A minibinder against arsenate reductase

The binder covers a patch of arsenate reductase made of loops and adjoining stretches of helix. The surface is mostly polar, with several arginines among threonines and asparagines.

Target sequence: MLTIYGIKNCDTVKKSLKWLDKHSVDYQFIDVREQPLEKETVLDWLNELPAEQLINKRSTSWRNLSDDQKALTDNNQLAELVAEQPTLFKRPLVKDSDGIHCGFKDAQWSKRYL

Starting binder, 81 residues: SEKREKLENLIEYFEEIREEIERLGRVDDEFYEVLEEIREEVAYLAERADEEELLREAERLKKAMAEFKEYAERRYRYYNQ

Predicted structure:
């Protein structure tokens, strides 16, 4: 069972869900605009996936952070920021039995789930 | 207002990426990623717009981004880093 975190109106997330449906891969989708993230959930992510791989520096949320916020390295403080501003994590974020990864890549997902 | 300020930031971000693409003469994954981020934020803001002018400005930005994406894809080469 996969858990997919993202924003349903995001094209990459839509593509990811269509791919899972096409290949009959079971999943639960959590739309973070509708179902607010808990800090503890994001902290669990950061304990498994380095911040460099999780943080979405392309987002306007990142652009609007102060220099001090952009310099944060503490996972508790980072988790709080991401939970408050969910566009700060790369979408989709996928939790499966083997761990956590971000982004959709057809070749990688084919190797992992097919 | 907070929503107007957010829209102004989105417009600025689009203008920055547009100018960068025009300067470089190529498109890349960053271009598409930034457009997707802005588009999702504009859509979210438009859905919650409480004044007609804010909604019109959001729709104008959405249209401008779609037009520039089509133009850039015809005009410039894709560069895969």
């Amino acid at each position: 069972m996969l858990t997919i975190y993202g924003i349903k109106n995001c094209d990459t997330v839509k593509k990811s869900l269509k791919w899972l449906d096409k290949h009959s891969v079971d999943y639960q989708f959590i739309d973070v605009r509708e179902q607010p993230l808990e800090k503890e959930t994001v902290l669990d992510w950061l304990n498994e996936l380095p911040a460099e791989q999780l943080i979405n520096k392309r987002s306007t949320s990142w652009r609007n952070l102060s220099d001090d916020q952009k310099a944060l390295t503490d996972n508790n403080q980072l988790a709080e920021l991401v939970a408050e501003q969910p566009t700060l994590f790369k979408r989709p974020l996928v939790k499966d039995s083997d761990g956590i990864h971000c982004g959709f890549k057809d070749a990688q997902w084919s190797k992992r789930y097919l | 207002s907070e929503k107007r300020e957010k829209l102004e930031n989105l417009i600025e971000y689009f203008e920055e990426i547009r100018e960068e693409i025009e300067r470089l003469g190529r498109v890349d994954d960053e271009f598409y990623e930034v457009l997707e981020e802005i588009r999702e934020e504009v859509a979210y803001l438009a859905e919650r717009a409480d004044e007609e002018e804010l909604l019109r400005e959001a729709e104008r930005l959405k249209k401008a981004m779609a037009e520039f994406k089509e133009y850039a894809e015809r005009r410039y080469r894709y560069y895969n880093q």

Binder helix 2 runs past target residues 7 to 12, Arg33, Arg58 and Arg91, while helix 1 lies against target Arg58, Thr60 and Arg63. All structures and binding effects here come from computation, not measurement. Each trial makes substitutions in the reference, the best binder so far, and is compared with it.

Trial 1. In the p.Glu36Arg/p.Glu37Leu/p.Glu40Asp variant, the bond with the target is predicted to be far weaker than in the reference. In the starting binder, Glu36 hydrogen-bonds to target Asp11 and Thr12, while Glu37 and Glu40 form salt bridges with target Arg91 and Arg33, respectively. The variant cannot be placed reliably. Losing negative charge opposite arginines is a plausible cause, but the three effects cannot be separated.

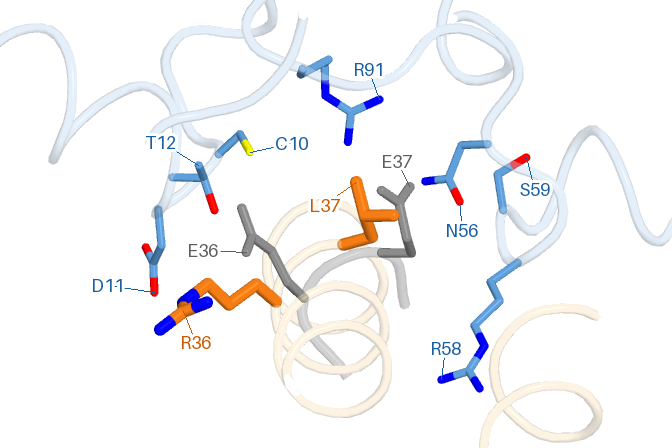
p.Glu36Arg/p.Glu37Leu, with old side chains in gray, new ones in orange, and target residues including Asp11, Thr12 and Arg91 in blue. These views use one predicted model apiece and draw its polar contacts as dashes; the discussion ignores those that don't recur across predictions.

Trial 2. Binding-wise, the p.Glu12Trp/p.Glu37Ser variant is predicted to be severely impaired. Binder Glu12 only grazes target Arg63, whereas Glu37 hydrogen-bonds to target Asn56, rests on Arg58 and Ser59, and pairs with Arg91. No dependable bound structure emerges. Serine is probably too short to take over that network and lacks its charge, though the bulky tryptophan may also contribute.

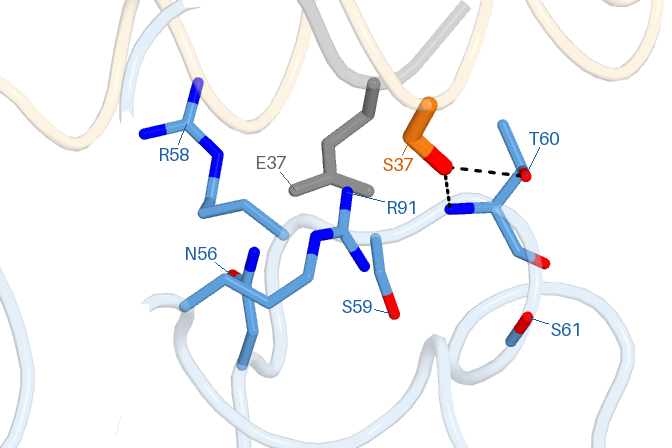
p.Glu37Ser beside target Asn56, Arg58, Ser59 and Arg91.

Trial 3. The pair p.Glu36Asn/p.Asn80Pro is expected to make the binder hold the target less well. The shorter Asn36 still touches target Asp11 but loses glutamate's hydrogen bonds to Asp11 and Thr12, which may explain the decline. Binder Glu40 also leaves target Ile7 and switches its salt bridge from Arg33 to Arg91. Binder position 80, in the terminal loop, makes no lasting contact either way.

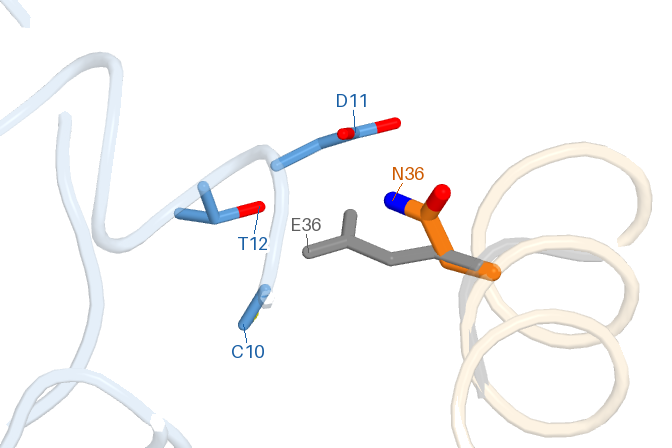
p.Glu36Asn with target Cys10, Asp11 and Thr12.

Trial 4. On a quick pass, p.Glu36Leu/p.Glu40Asp seems to hurt predicted binding badly. Leucine cannot supply the side-chain hydrogen bonds that binder Glu36 makes to the target backbone, and aspartate has less reach than Glu40 toward target Ile7 and Arg33. Either loss could matter, but the variant's placement is too uncertain to tell.

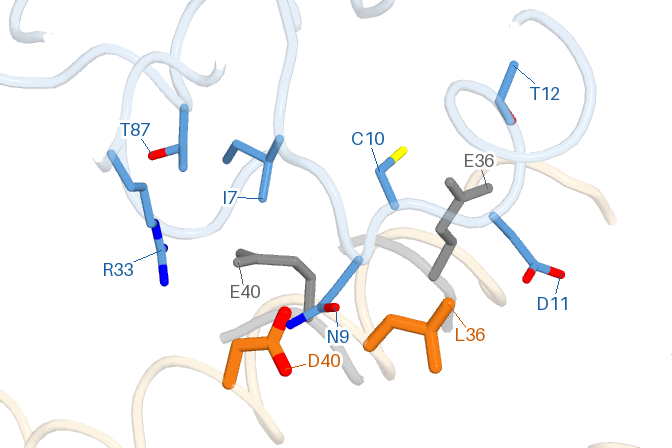
p.Glu36Leu/p.Glu40Asp near target Ile7, Asp11, Thr12 and Arg33.

Trial 5. In the p.Asp29Glu/p.Ala43Ile/p.Met65Leu variant, the modelled bond with the target is much weaker than in the reference. Binder Asp29 in helix 2 and Met65 in helix 3 have no stable target partner, and Ala43 only brushes target Asn9. The variant has no trustworthy binding geometry, a result these contacts do not explain.

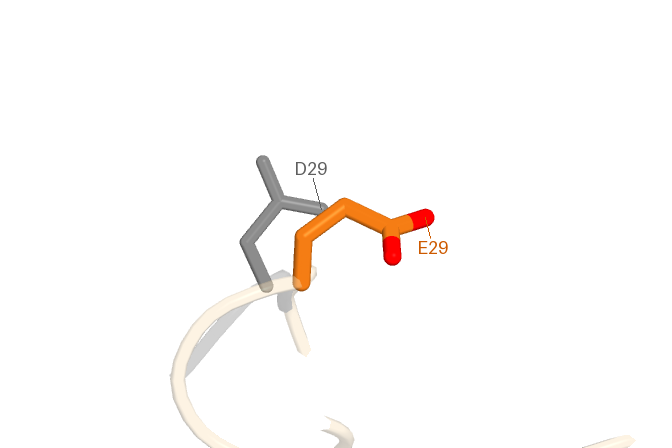
p.Asp29Glu laid onto the reference's pose, with no target residue near enough to draw.

Trial 6. For p.Glu16Arg/p.Glu41Asp, computed binding is greatly impaired. In the reference, binder Glu16 pairs with target Arg63, and binder Glu41 pairs with target Arg33 and hydrogen-bonds to Thr87. The new contacts cannot be read with confidence. An arginine facing target Arg63 may be repelled, and the shortened acid may fall short of its partners.

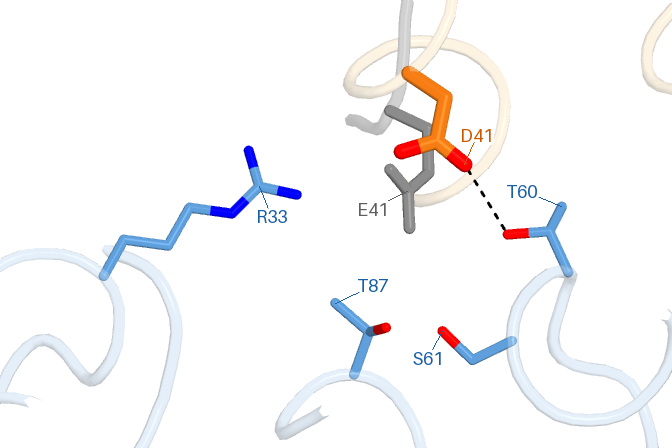
p.Glu41Asp with target Arg33, Thr60 and Thr87.

Trial 7. Together, p.Asn9Arg/p.Glu41Leu make the design bind far worse in the prediction. The binder's Asn9, in helix 1, scarcely reaches target Asn64, so the more evident loss is Glu41's polar hold on target Arg33 and Thr87, which leucine cannot reproduce. With no reliable complex to inspect, harm from the added arginine also remains possible.

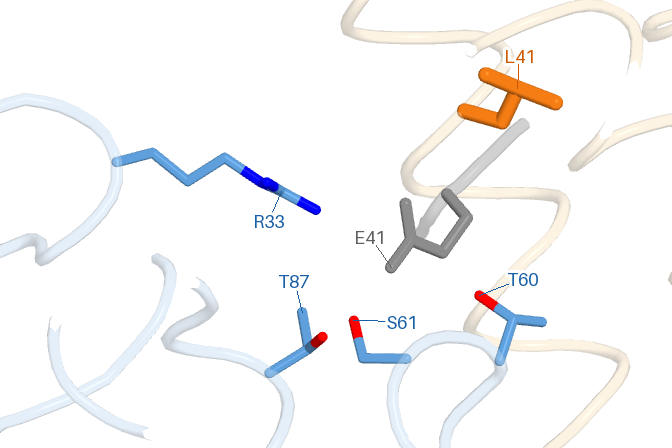
p.Glu41Leu laid onto the reference's pose, near target Arg33, Thr60 and Thr87.

Trial 8. At a glance, p.Arg39Lys/p.Ala43Ile seems to hurt computed binding. Binder Lys39 keeps the salt bridge to target Asp11 but lacks arginine's hydrogen bond to the backbone of target Asn9. Binder Ile43 finds no steady partner to replace alanine's faint contact. Arginine's broader tip may serve two partners more easily, although neither substitution is tested alone.

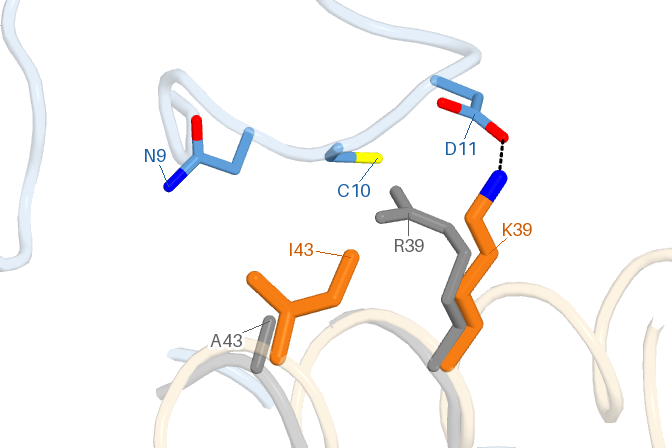
p.Arg39Lys/p.Ala43Ile beside target Asn9, Cys10 and Asp11.

Trial 9. In the p.Glu41Ser variant, the predicted bond with the target is far weaker than in the reference. This substitution alone leaves the binder without a well-defined position. Serine is short and neutral, so the likely cause is the loss of an acid that reaches target Arg33 and Thr87.

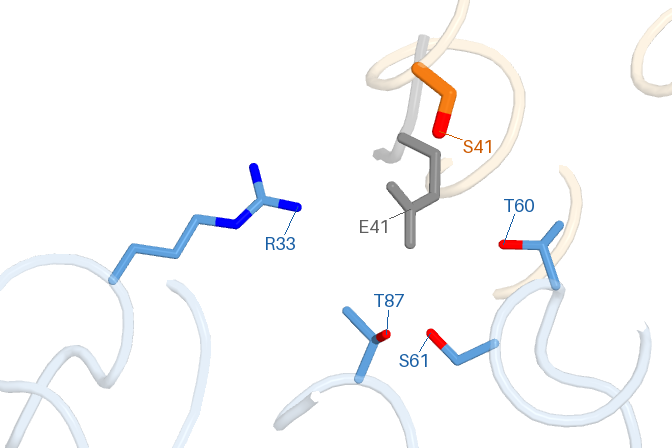
p.Glu41Ser with target Arg33, Thr60 and Thr87.

Trial 10. Binding-wise, the p.Glu70Ala variant is predicted to be impaired. Binder position 70, in helix 3, has no persistent target contact before or after. Binder Glu36 does lose a hydrogen bond to target Thr12, but the contacts do not show how the substitution brings that about.

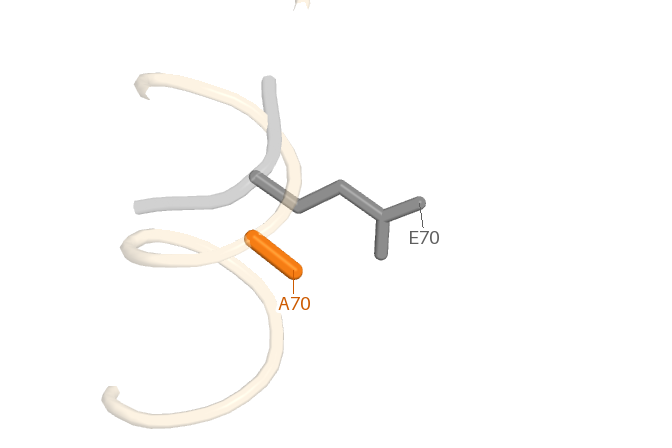
p.Glu70Ala, with no target residue close enough to draw.

Trial 11. The set p.Glu36Asn/p.Glu40Val/p.Met65Leu makes the design bind better in the prediction, and this variant becomes the reference. Binder Val40 gives up the salt bridge to target Arg33 and nestles against both Ile7 and Cys10. Binder Asn36 retains a hydrogen bond to the backbone of target Asp11, binder Glu41 gains contact with target Thr60, and Leu65 stays outside the interface. A small nonpolar side chain plausibly suits target Ile7 and Cys10, but the gain belongs to the three substitutions together.

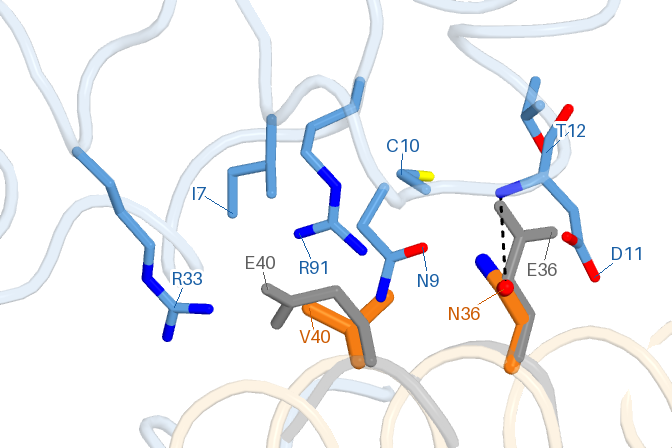
p.Glu36Asn/p.Glu40Val near target Ile7, Cys10, Asp11 and Arg33.

Trial 12. On a quick look, p.Asn9Leu/p.Glu37Ala seems to hurt modelled binding severely. The binder's Asn9 only skims target Arg63 and Asn64, while alanine at binder position 37 removes the carboxylate that engages target Asn56 and Arg91. No convincing complex forms. The pattern again suggests a need for Glu37, without isolating it.

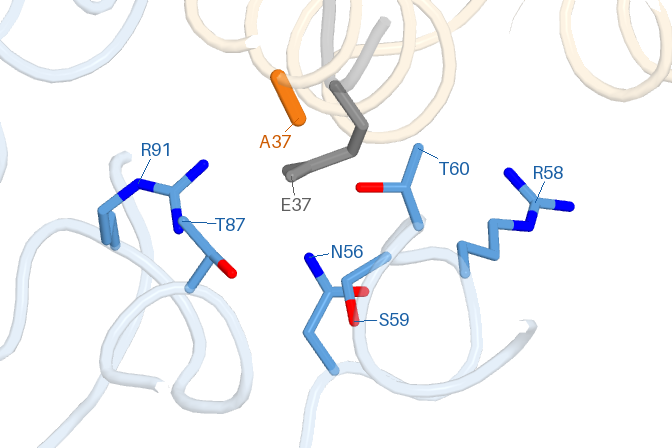
p.Glu37Ala beside target Asn56, Arg58, Ser59 and Arg91.

Trial 13. In the p.Glu30Trp/p.Glu37Met/p.Glu41Ala variant, the bond with the target is expected to be much weaker than in the reference. These helix 2 glutamates pair with target Arg58, Arg91 and Arg33, respectively. All the replacements are uncharged, and the binder's placement becomes uncertain. Nonpolar side chains apparently cannot stand in for this row of salt bridges.

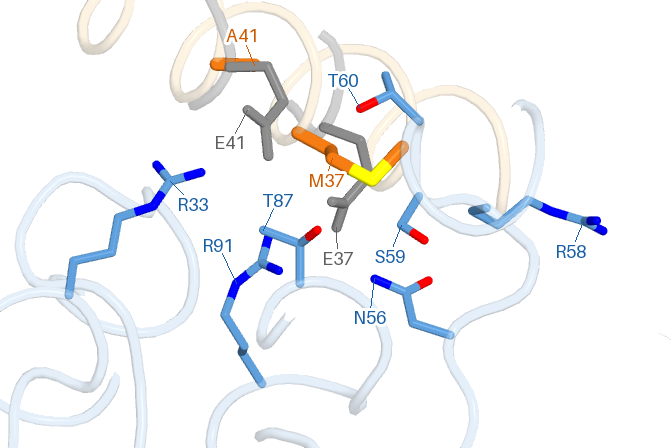
p.Glu37Met/p.Glu41Ala laid onto the reference's pose, with target Arg33, Asn56, Arg58 and Arg91.

Trial 14. For p.Glu30Gly/p.Val34Ile/p.Glu37Ser, predicted binding is heavily impaired. All three original binder residues lie against target Arg58, and the variant yields no reliable arrangement for comparison. It loses two acids, and glycine tends to destabilize helices, so both lost pairing and a looser helix 2 could contribute.

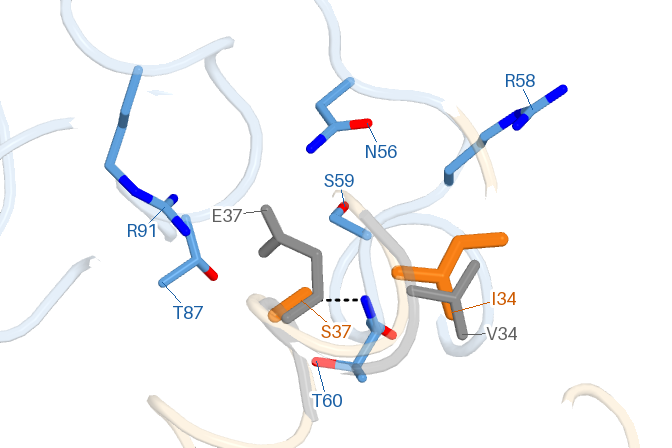
p.Val34Ile/p.Glu37Ser near target Asn56, Arg58, Ser59 and Arg91.

Trial 15. On its own, p.Asn36Gln is predicted to make the design bind better, and it is carried forward. Binder Asn36 engages target Asp11, whereas Gln36 rests on target Cys10 and hydrogen-bonds to both the backbone and the side chain of Thr12. The amide group is the same, so the extra methylene probably supplies the reach this site needs.

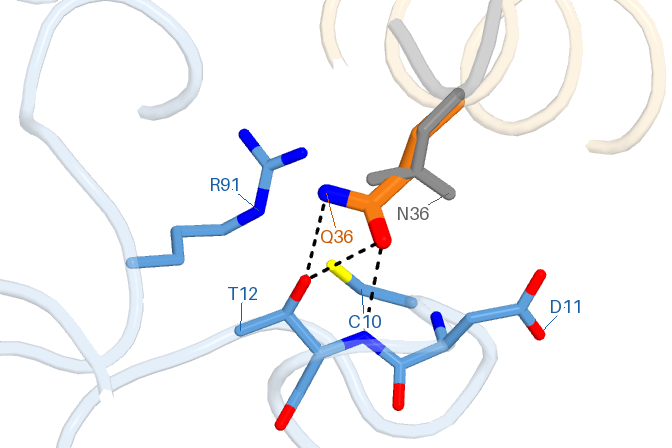
p.Asn36Gln with target Cys10, Asp11, Thr12 and Arg91.

Trial 16. On a quick pass, p.Ala43Ile/p.Asn80Pro seems to help computed binding, and both substitutions join the reference. Binder Ile43 now leans on target Asn9, where alanine has no steady contact, although binder Arg39 loses its hydrogen bond to that residue's backbone. Binder Pro80 remains outside the interface. Both substitutions appear earlier in lower-ranked variants, so any benefit from the added packing probably depends on the surrounding sequence.

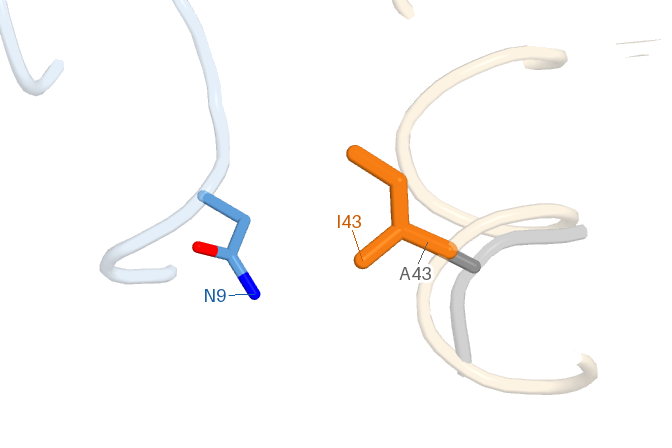
p.Ala43Ile beside target Asn9.

Trial 17. In the p.Gln36Asn variant, the modelled bond with the target is weaker than in the reference. The hydrogen bonds to target Thr12 disappear, leaving only glancing contact with target Cys10, Asp11, Thr12 and Arg91. This reversal supports the inference that the amide needs glutamine's length.

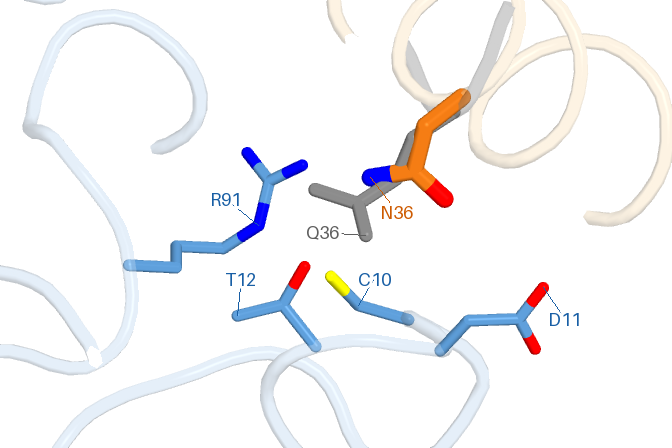
p.Gln36Asn with target Cys10, Asp11, Thr12 and Arg91.

Trial 18. Binding-wise, the p.Glu30Ile/p.Glu41Asp/p.Tyr44Ile variant is predicted to be impaired. Binder Ile30 still touches target Arg58 but cannot form a salt bridge. Binder Asp41 hydrogen-bonds to target Thr60 and no longer pairs with Arg33, while binder Ile44 lies against that arginine as tyrosine does. The lost charge pairing is the likeliest explanation.

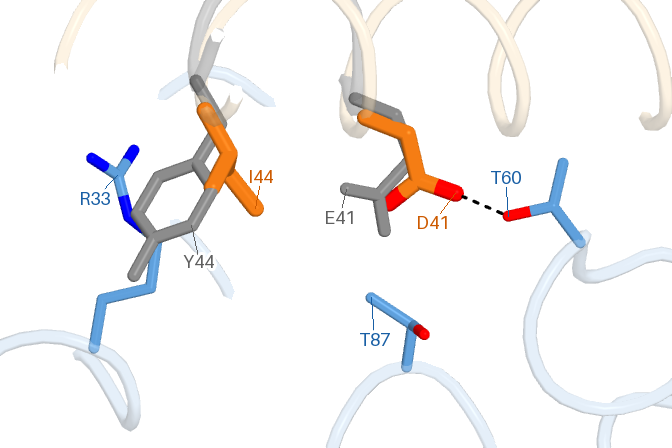
p.Glu41Asp/p.Tyr44Ile near target Arg33, Thr60 and Thr87.

Trial 19. The pair p.Leu10Ala/p.Tyr44Asp is expected to make the design bind better, and the variant becomes the reference. Binder Asp44 keeps tyrosine's contact with target Arg33 and adds a salt bridge. Binder Ala10 loses leucine's contact with target Thr60, but the binder's neighbouring Asn9 gains hydrogen bonds to target Arg63 and the Thr60 backbone. The new charge pair, a resettled helix 1, or both could account for the gain.

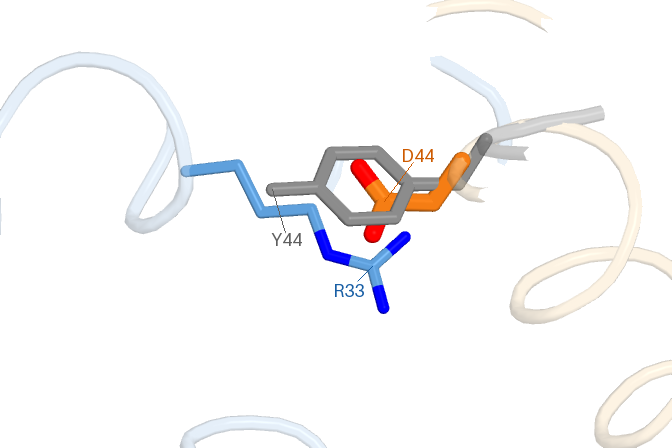
p.Tyr44Asp beside target Arg33.

The best design overall is the trial 19 variant, predicted to bind far better than the start. It carries p.Leu10Ala/p.Glu36Gln/p.Glu40Val/p.Ala43Ile/p.Tyr44Asp/p.Met65Leu/p.Asn80Pro.

Final binder sequence: SEKREKLENAIEYFEEIREEIERLGRVDDEFYEVLQEIRVEVIDLAERADEEELLREAERLKKALAEFKEYAERRYRYYPQ

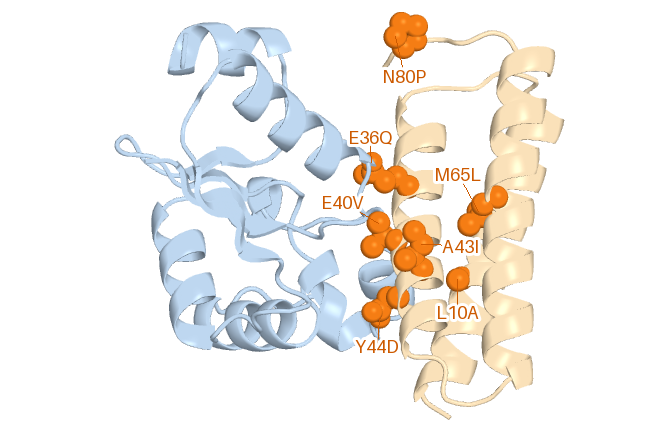
The whole final complex, with the target in pale blue, the binder in pale orange, and side chains that differ from the start as orange spheres.

The predictions favor a binder whose helix 2 presents acids to the target's arginines: Glu37 to Arg91, Glu41 and Asp44 to Arg33, and Glu33 to Arg58. The evidence is most direct for Glu41, which is replaced on its own. Every variant lacking Glu37 also ranks far lower, though always with other substitutions present. On helix 1 of the final binder, Glu12 and Glu16 pair with target Arg63, Tyr13 lies across target Arg58, Thr60 and Arg63, and the binder's Asn9 supplies hydrogen bonds next to a small Ala10.

Opposite target residues 7 to 12, the predictions favor a long hydrogen-bonding side chain at binder position 36, with glutamine ahead of asparagine. The best combination also has a compact nonpolar Val40, Ile43 against target Asn9, and Arg39 paired with target Asp11. The predictions argue against shortening or neutralizing binder Glu37 and Glu41, and, less directly, against adding arginines along this face. They also caution against assuming that positions outside the interface, such as binder Glu70, can be changed freely.